Client: The target is a response regulator transcription factor from Pseudomonadota, possibly just one domain of it: MQGDTGPAETGAHEEAPSLLSPREKEVLALITKGFTTVEVARMLDLSHFTVRTFVRRIYSKLEVTSKAEAIYEARTLGLLNS

The starting design is this 69-residue minibinder: SPYTEEELVRRFRRAYRRRREEAIRVVAEEAGLEEEDARSFTFEELVEVLLGNGINGEVFERVVRRLEN

This is the structural model for those sequences.
């Protein structure tokens, strides 16, 4: 229910698919495959700082502080399709 | 001498307060963001993106000039 339109904000009920924008999911997917932020920037035709801003937003939304935590949380929440 | 980062941020803040929707559109265009993502960014996030684009603040200066015209 907490999908694309829900206003609810509880720690236990946060649903990751609607939490991240399409671009944020794209950045996360590349990060989890092991690409560096510089590589992601080149692949998506974005500046390195723009990618770093996306990564920081992703970490904040997932409530994590490291790449390893982000990968674990993303897999747990079903944010990674591959 | 050239503009400082603090001056560019101040001018951008003024333009953003006055014309938020146009500021979002201009930042998205100049930084290569989708408008939806740029709209979701906080002011501070937009500044971070602008500071990281271009050489020596060229993108940031261009954005500010466009918004002031």
């Amino acid at each position: 229910m907490q999908g694309d339109t829900g206003p609810a904000e509880t720690g236990a009920h946060e649903e990751a698919p609607s939490l991240l924008s399409p671009r944020e999911k794209e950045v996360l997917a590349l990060i989890t495959k092991g690409f560096t932020t510089v590589e992601v920037a080149r692949m998506l035709d974005l500046s390195h700082f723009t990618v770093r801003t996306f990564v920081r937003r992703i970490y904040s939304k997932l409530e994590v502080t490291s790449k390893a935590e982000a990968i674990y949380e993303a897999r747990t929440l079903g944010l990674l399709n591959s | 001498s050239p503009y400082t980062e603090e001056e560019l941020v101040r001018r951008f803040r003024r333009a953003y307060r006055r014309r938020r929707e146009e500021a979002i559109r201009v930042v998205a265009e100049e930084a290569g963001l989708e408008e939806e993502d740029a709209r979701s960014f906080t002011f501070e996030e937009l500044v971070e993106v602008l500071l990281g684009n271009g050489i020596n603040g060229e993108v940031f200066e261009r954005v500010v000039r466009r918004l002031e015209n």

Consultant: All structures and binding effects here are model predictions, so experiments might show something different.

Client: The first step is A31L+D37A. Binder A31 grazes target L46, while D37 hydrogen-bonds to target S21 and rests against F54. Is predicted binding more or less avid afterwards?

Consultant: Less avid, it seems, with no reliable pose. Alanine cannot keep that hydrogen bond, which may matter, though the two swaps aren't separated. The starting design remains the template.

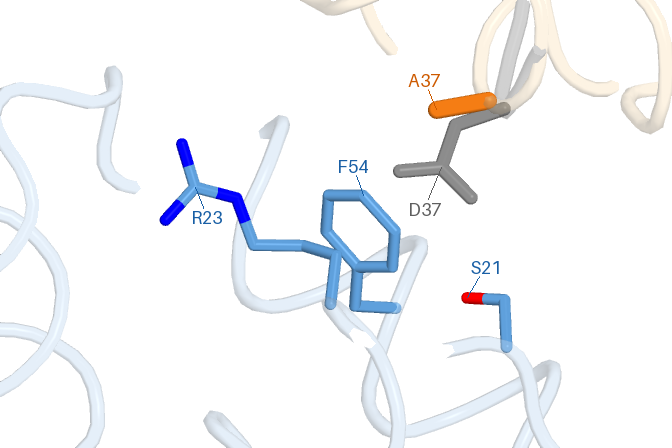
D37A overlaid on the template near target S21, R23 and F54, with the old side chain gray, the new one orange and target residues blue. Throughout, dashed lines are the polar contacts of just the one model drawn; only those that persist from model to model count as bonds in the text.

Client: Assume L33K+E45D. Binder L33 packs against target F54; E45 lies against target T53 and forms salt bridges with R56 and R57. Is binding predicted to drop?

Consultant: Yes, it is, and the complex becomes uncertain. Lysine puts charge beside an aromatic ring, and the shorter aspartate may struggle to reach the arginines.

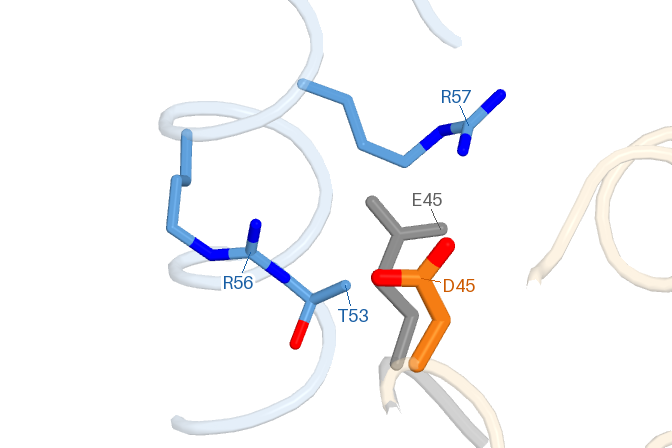
E45D overlaid near target T53, R56 and R57.

Client: Binder E6 has no stable target contact, and loop residue F41 nestles against target T53, F54 and R57. How would you categorise E6A+F41W?

Consultant: About affinity-neutral, as predicted, so the template stays. A6 makes no stable contact either, and W41 keeps the same partners, suggesting room for a larger ring.

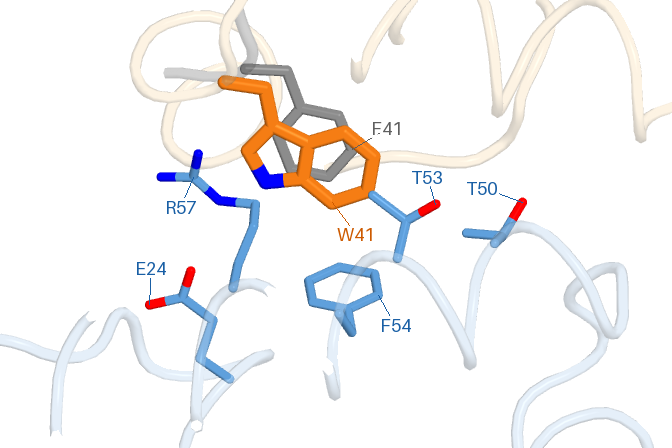
F41W with target E24, T50, T53, F54 and R57.

Client: Does binding survive F41L+E45Q intact? These replace the binder's ring against target F54 and its acid against R56 and R57.

Consultant: No, it is predicted to weaken, with no dependable placement. Leucine offers less flat packing surface and glutamine lacks the charge; either could be responsible.

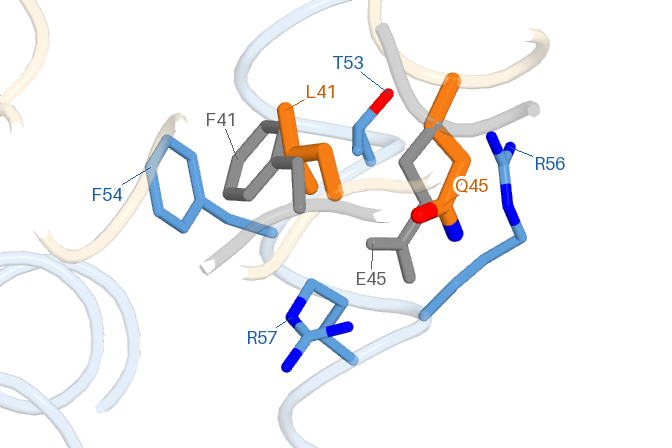
F41L and E45Q with target T53, F54, R56 and R57.

Client: Binder S40 hydrogen-bonds to target R57, and E44 has no lasting contact. Changing them alongside A31, near target L46, and the salt-bridging E45 gives A31L+S40D+E44D+E45D. More or less avid?

Consultant: Less avid in the model, which settles on no clear pose. Shortening E45 is again a suspect, but four swaps obscure the cause.

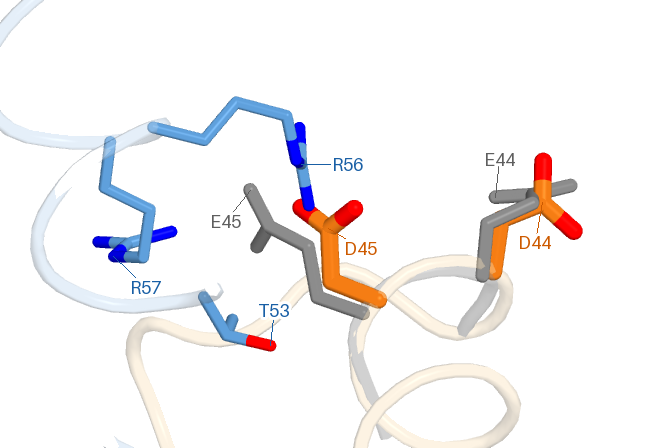
E44D and E45D overlaid near target T53, R56 and R57.

Client: Suppose only S40D+E45D, at two binder positions that touch target R57. Is a drop predicted?

Consultant: Yes, again without a trustworthy pose. Restoring A31 and E44 doesn't rescue it. E45D recurs in weakened variants, hinting that reach matters as well as charge, but it never appears alone.

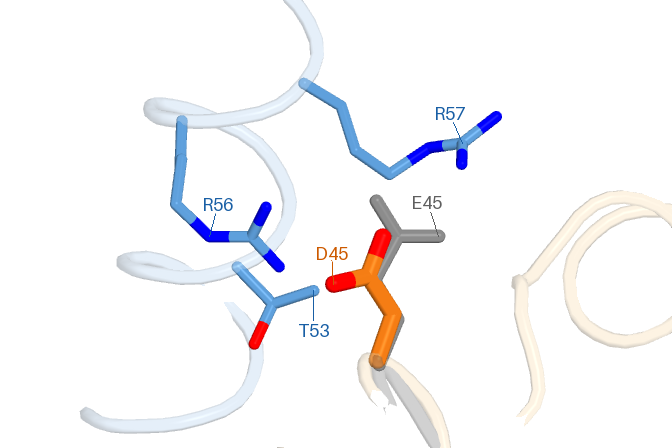
E45D overlaid beside target T53, R56 and R57.

Client: How do you classify L33Y+F41L+G52A? Binder L33 and F41 share target F54, while G52, in the fourth helix, brushes target S47 and F49.

Consultant: Affinity-reducing, by prediction, with the docking unresolved. Reshaping both partners of F54 may spoil the fit, and even a methyl could crowd the glycine's spot.

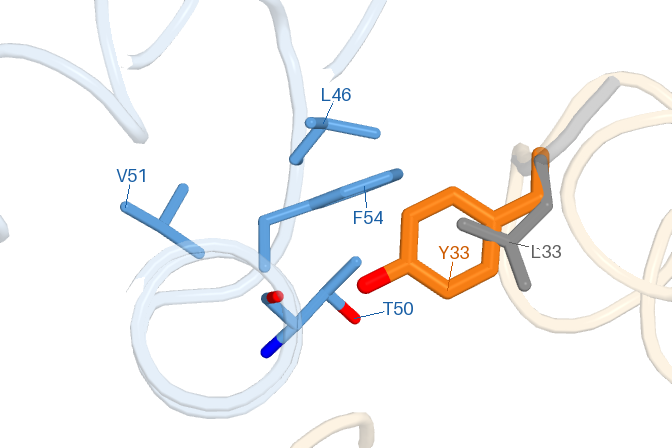
L33Y overlaid near target L46, T50, V51 and F54.

Client: Does binding withstand D37R+S40D+F41S+G52M? The original binder residues touch target S21, R57, F54 and F49 respectively, among others.

Consultant: No, modelled binding weakens and no convincing complex emerges. Serine gives up the aromatic packing, and arginine brings positive charge near target R23, both plausible costs.

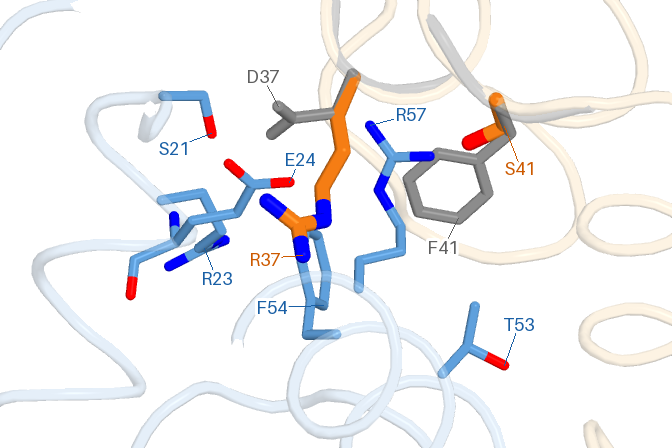
D37R and F41S overlaid near target S21, R23, E24, T53, F54 and R57.

Client: Binder F41 sits against target T53, F54 and R57, and E48 pairs with target R56. After F41Y+E48Y, is binding more or less avid?

Consultant: Less avid, the prediction suggests, and the pose is uncertain. Position 41 stays aromatic, so the lost charge at 48 is a suspect, though the added hydroxyl at 41 could also interfere.

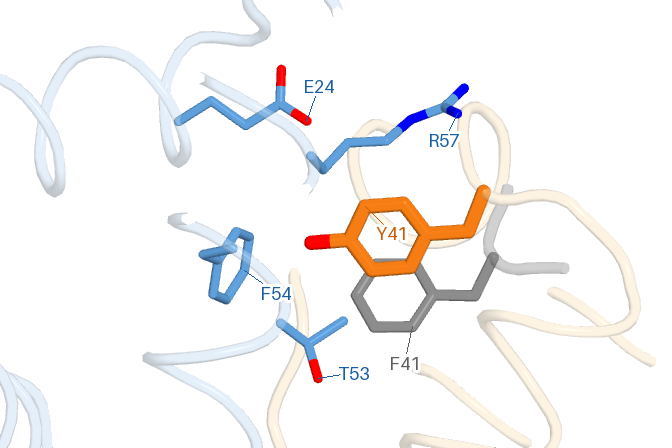
F41Y with target E24, T53, F54 and R57.

Client: Assume A31L+F41W+V49T. Binder A31 skims target L46, F41 occupies the T53, F54 and R57 patch, and V49 packs against target T53. Is binding predicted to drop?

Consultant: No, it's predicted to rise greatly, and this becomes the template. L31 lightly touches target L46 and T50, and W41 keeps its patch. Binder T49 packs against target T50 and hydrogen-bonds to T53. Threonine is valine's shape with a hydroxyl, which plausibly suits these polar neighbours, but the credit belongs to the combination.

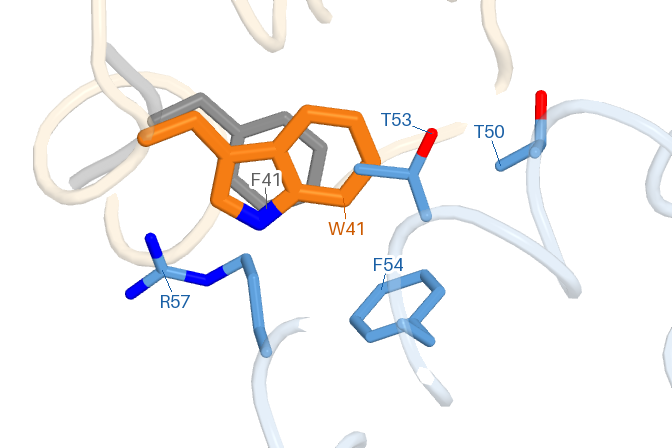
F41W with target T50, T53, F54 and R57.

Client: Categorise L31W+G52L+N53S. Binder L31 grazes target L46 and T50, G52 grazes target F49, and binder N53 hydrogen-bonds to target S47 and T50.

Consultant: Strongly affinity-reducing in the model, with no credible pose. Two much larger side chains at glancing contacts may hold the surfaces apart.

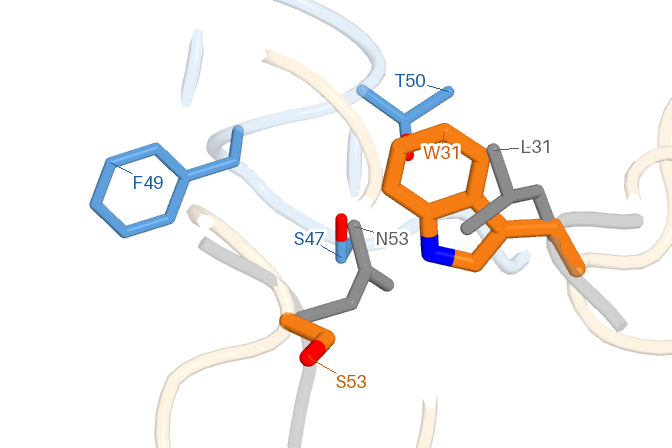
N53S and L31W overlaid near target S47, F49 and T50.

Client: Does binding come through W41Q+G52M intact? Binder W41 covers target T53, F54 and R57, and G52 just reaches target F49.

Consultant: No, it is expected to weaken sharply, and the placement is unclear. Glutamine probably cannot replace the ring's broad surface, and methionine may not fit.

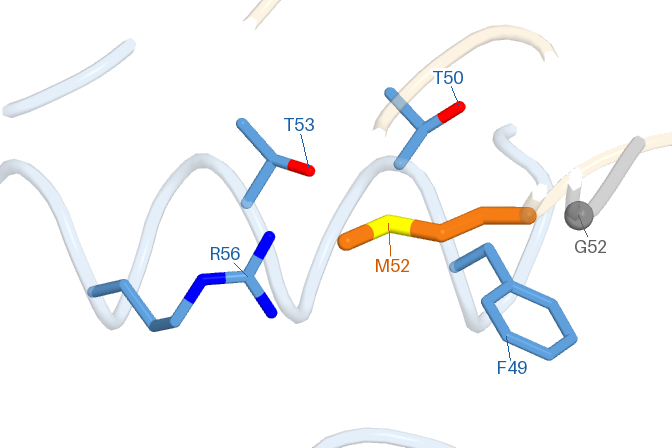
G52M overlaid near target F49, T50, T53 and R56.

Client: Binder D37 bonds to target S21 and touches F54, but lies near the similarly charged E24. With the ring on F54 and the glycine by F49 also replaced, is D37K+W41V+G52L more or less avid?

Consultant: Far less avid, the model indicates, without a settled pose. Any relief of repulsion from E24 may be outweighed by losing the ring or crowding position 52.

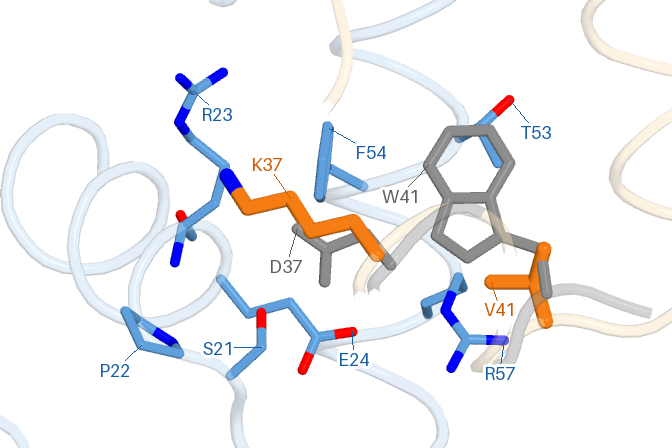
D37K and W41V overlaid near target S21, P22, R23, E24, T53, F54 and R57.

Client: Take S40P+W41F+T49I. Binder S40 hydrogen-bonds to target R57, W41 packs against F54 and its neighbours, and T49 hydrogen-bonds to target T53. Is a drop predicted?

Consultant: Yes, a large one, with no reliable complex. Isoleucine lacks the hydroxyl, and proline may strain the third helix. Phenylalanine at 41 is a weaker suspect, since the starting design accommodates it.

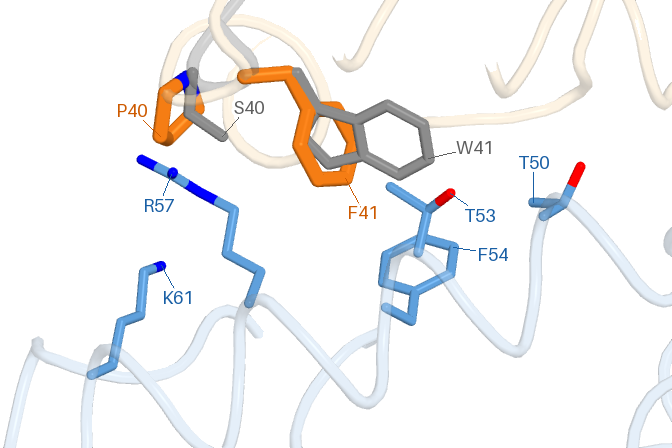
W41F and S40P with target T50, T53, F54, R57 and K61.

Client: Which category fits Y3W+T4S+R39A+S40D? Binder Y3, T4 and R39 have no persistent target contact, while S40 bonds to target R57.

Consultant: Strongly affinity-enhancing, as predicted, making it the new template. D40 forms salt bridges with target R57 and K61, despite the nearby E24. Binder D37 trades S21 and F54 for packing and a salt bridge with target R23, moving clear of E24, and L33 gains target L46.

The other three swapped residues still make no steady contact, so D40 is the likeliest contributor, though R39A also removes a positive charge. Earlier S40D variants all alter E45 or F41 too, which may mask a benefit.

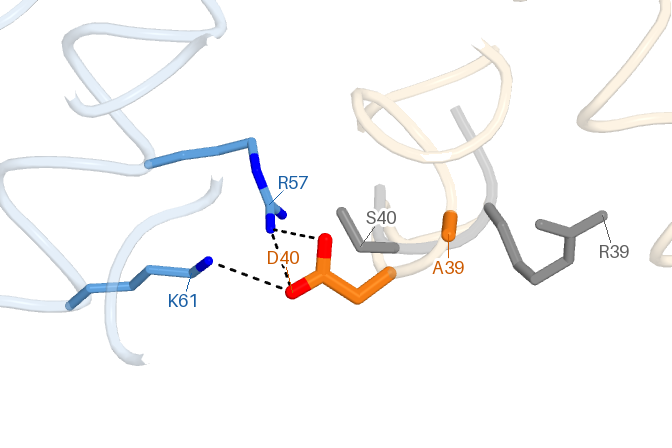
S40D and R39A with target R57 and K61.

Client: Does binding survive E5R+D40P+N56D? Binder E5 and N56 lack stable contacts, and D40 pairs with target R57 and K61.

Consultant: No, predicted binding weakens greatly. P40 has a backbone hydrogen bond to R57 but no salt bridges, and the other two positions still lack stable contacts. That supports a role for the acid, although proline's rigidity could also matter.

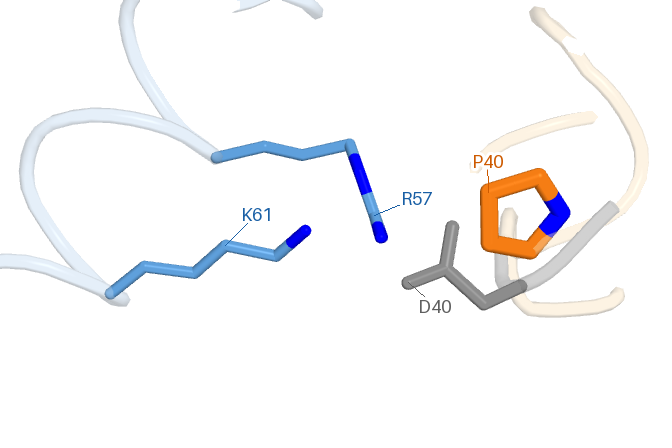
D40P with target R57 and K61.

Client: Binder L33 packs against target L46 and F54, and N53 hydrogen-bonds to target S47 and T50. After L33I+N53S, more or less avid?

Consultant: More avid, the prediction says, so both swaps join the template. I33 keeps only F54, and S53 only S47. Binder D37 leaves target R23 and returns to S21 and F54, near E24. These contacts don't readily explain the gain. They do suggest that N53S is tolerable, pointing to its bulky companions in the earlier loss.

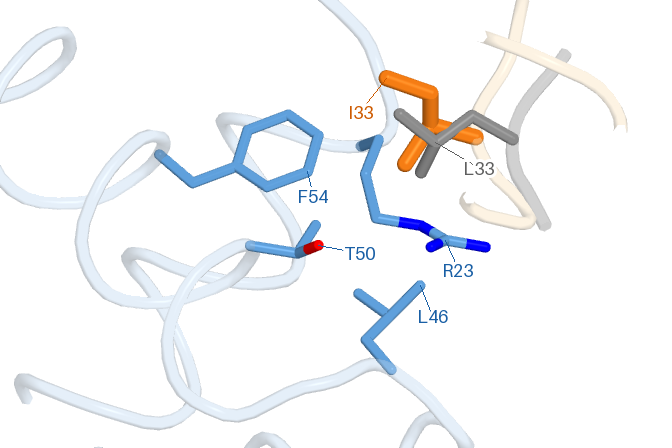
L33I with target R23, L46, T50 and F54.

Client: Assume L31Y+I33W+E45G+E48W. Binder L31 skims target L46 and T50, I33 rests on F54, E45 pairs with target R56 and R57, and E48 with R56. Is binding predicted to drop?

Consultant: Yes, steeply, and no dependable pose remains. Removing both glutamates leaves R56 without those partners, while three new rings may crowd the interface.

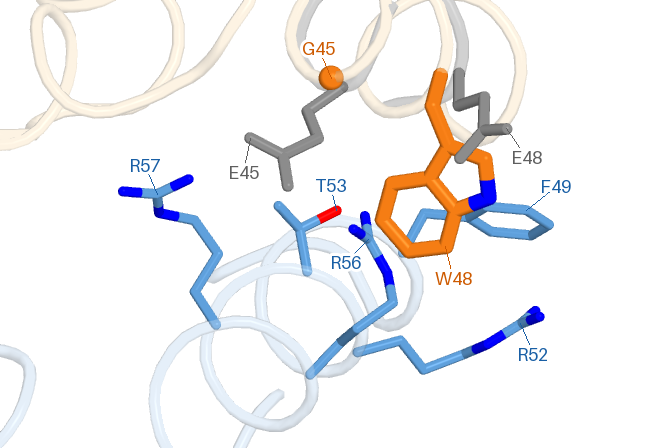
E48W and E45G overlaid near target F49, R52, T53, R56 and R57.

Client: Which design comes out best overall?

Consultant: The template carrying Y3W+T4S+A31L+L33I+R39A+S40D+F41W+V49T+N53S, which has a confidently modelled interface and far better predicted binding than the start: SPWSEEELVRRFRRAYRRRREEAIRVVAEELGIEEEDAADWTFEELVETLLGSGINGEVFERVVRRLEN

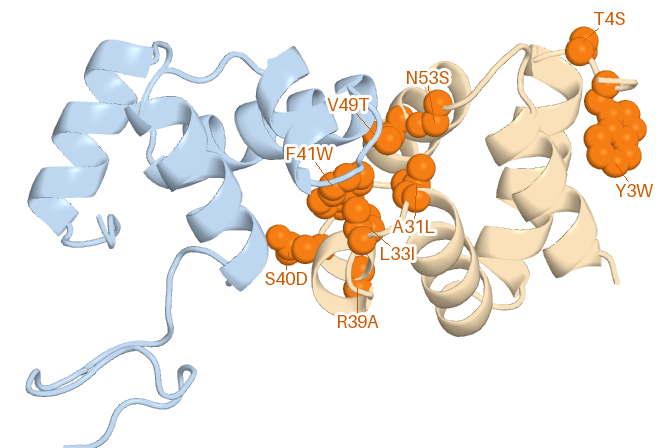
The final complex, with the target pale blue, the binder pale orange and side chains that differ from the start as orange spheres.

Client: What does this target want from a binder?

Consultant: The predictions favor a hydrophobic centre on target F54: tryptophan or phenylalanine at binder 41, and isoleucine or leucine at 33. Beside it they favor acids facing the target's basic residues, with D40 for R57 and K61, E45 for R56 and R57, and E48 for R56. Small polar binder residues supply hydrogen bonds: D37 to target S21, T49 to target T53, and S53 to target S47.

They disfavor non-aromatic residues at 41, shortening or neutralising E45, removing the acid at 37 or 48, proline at 40, large rings at 31 or 33, and replacing G52. Every step combines swaps, so each of these preferences remains an inference.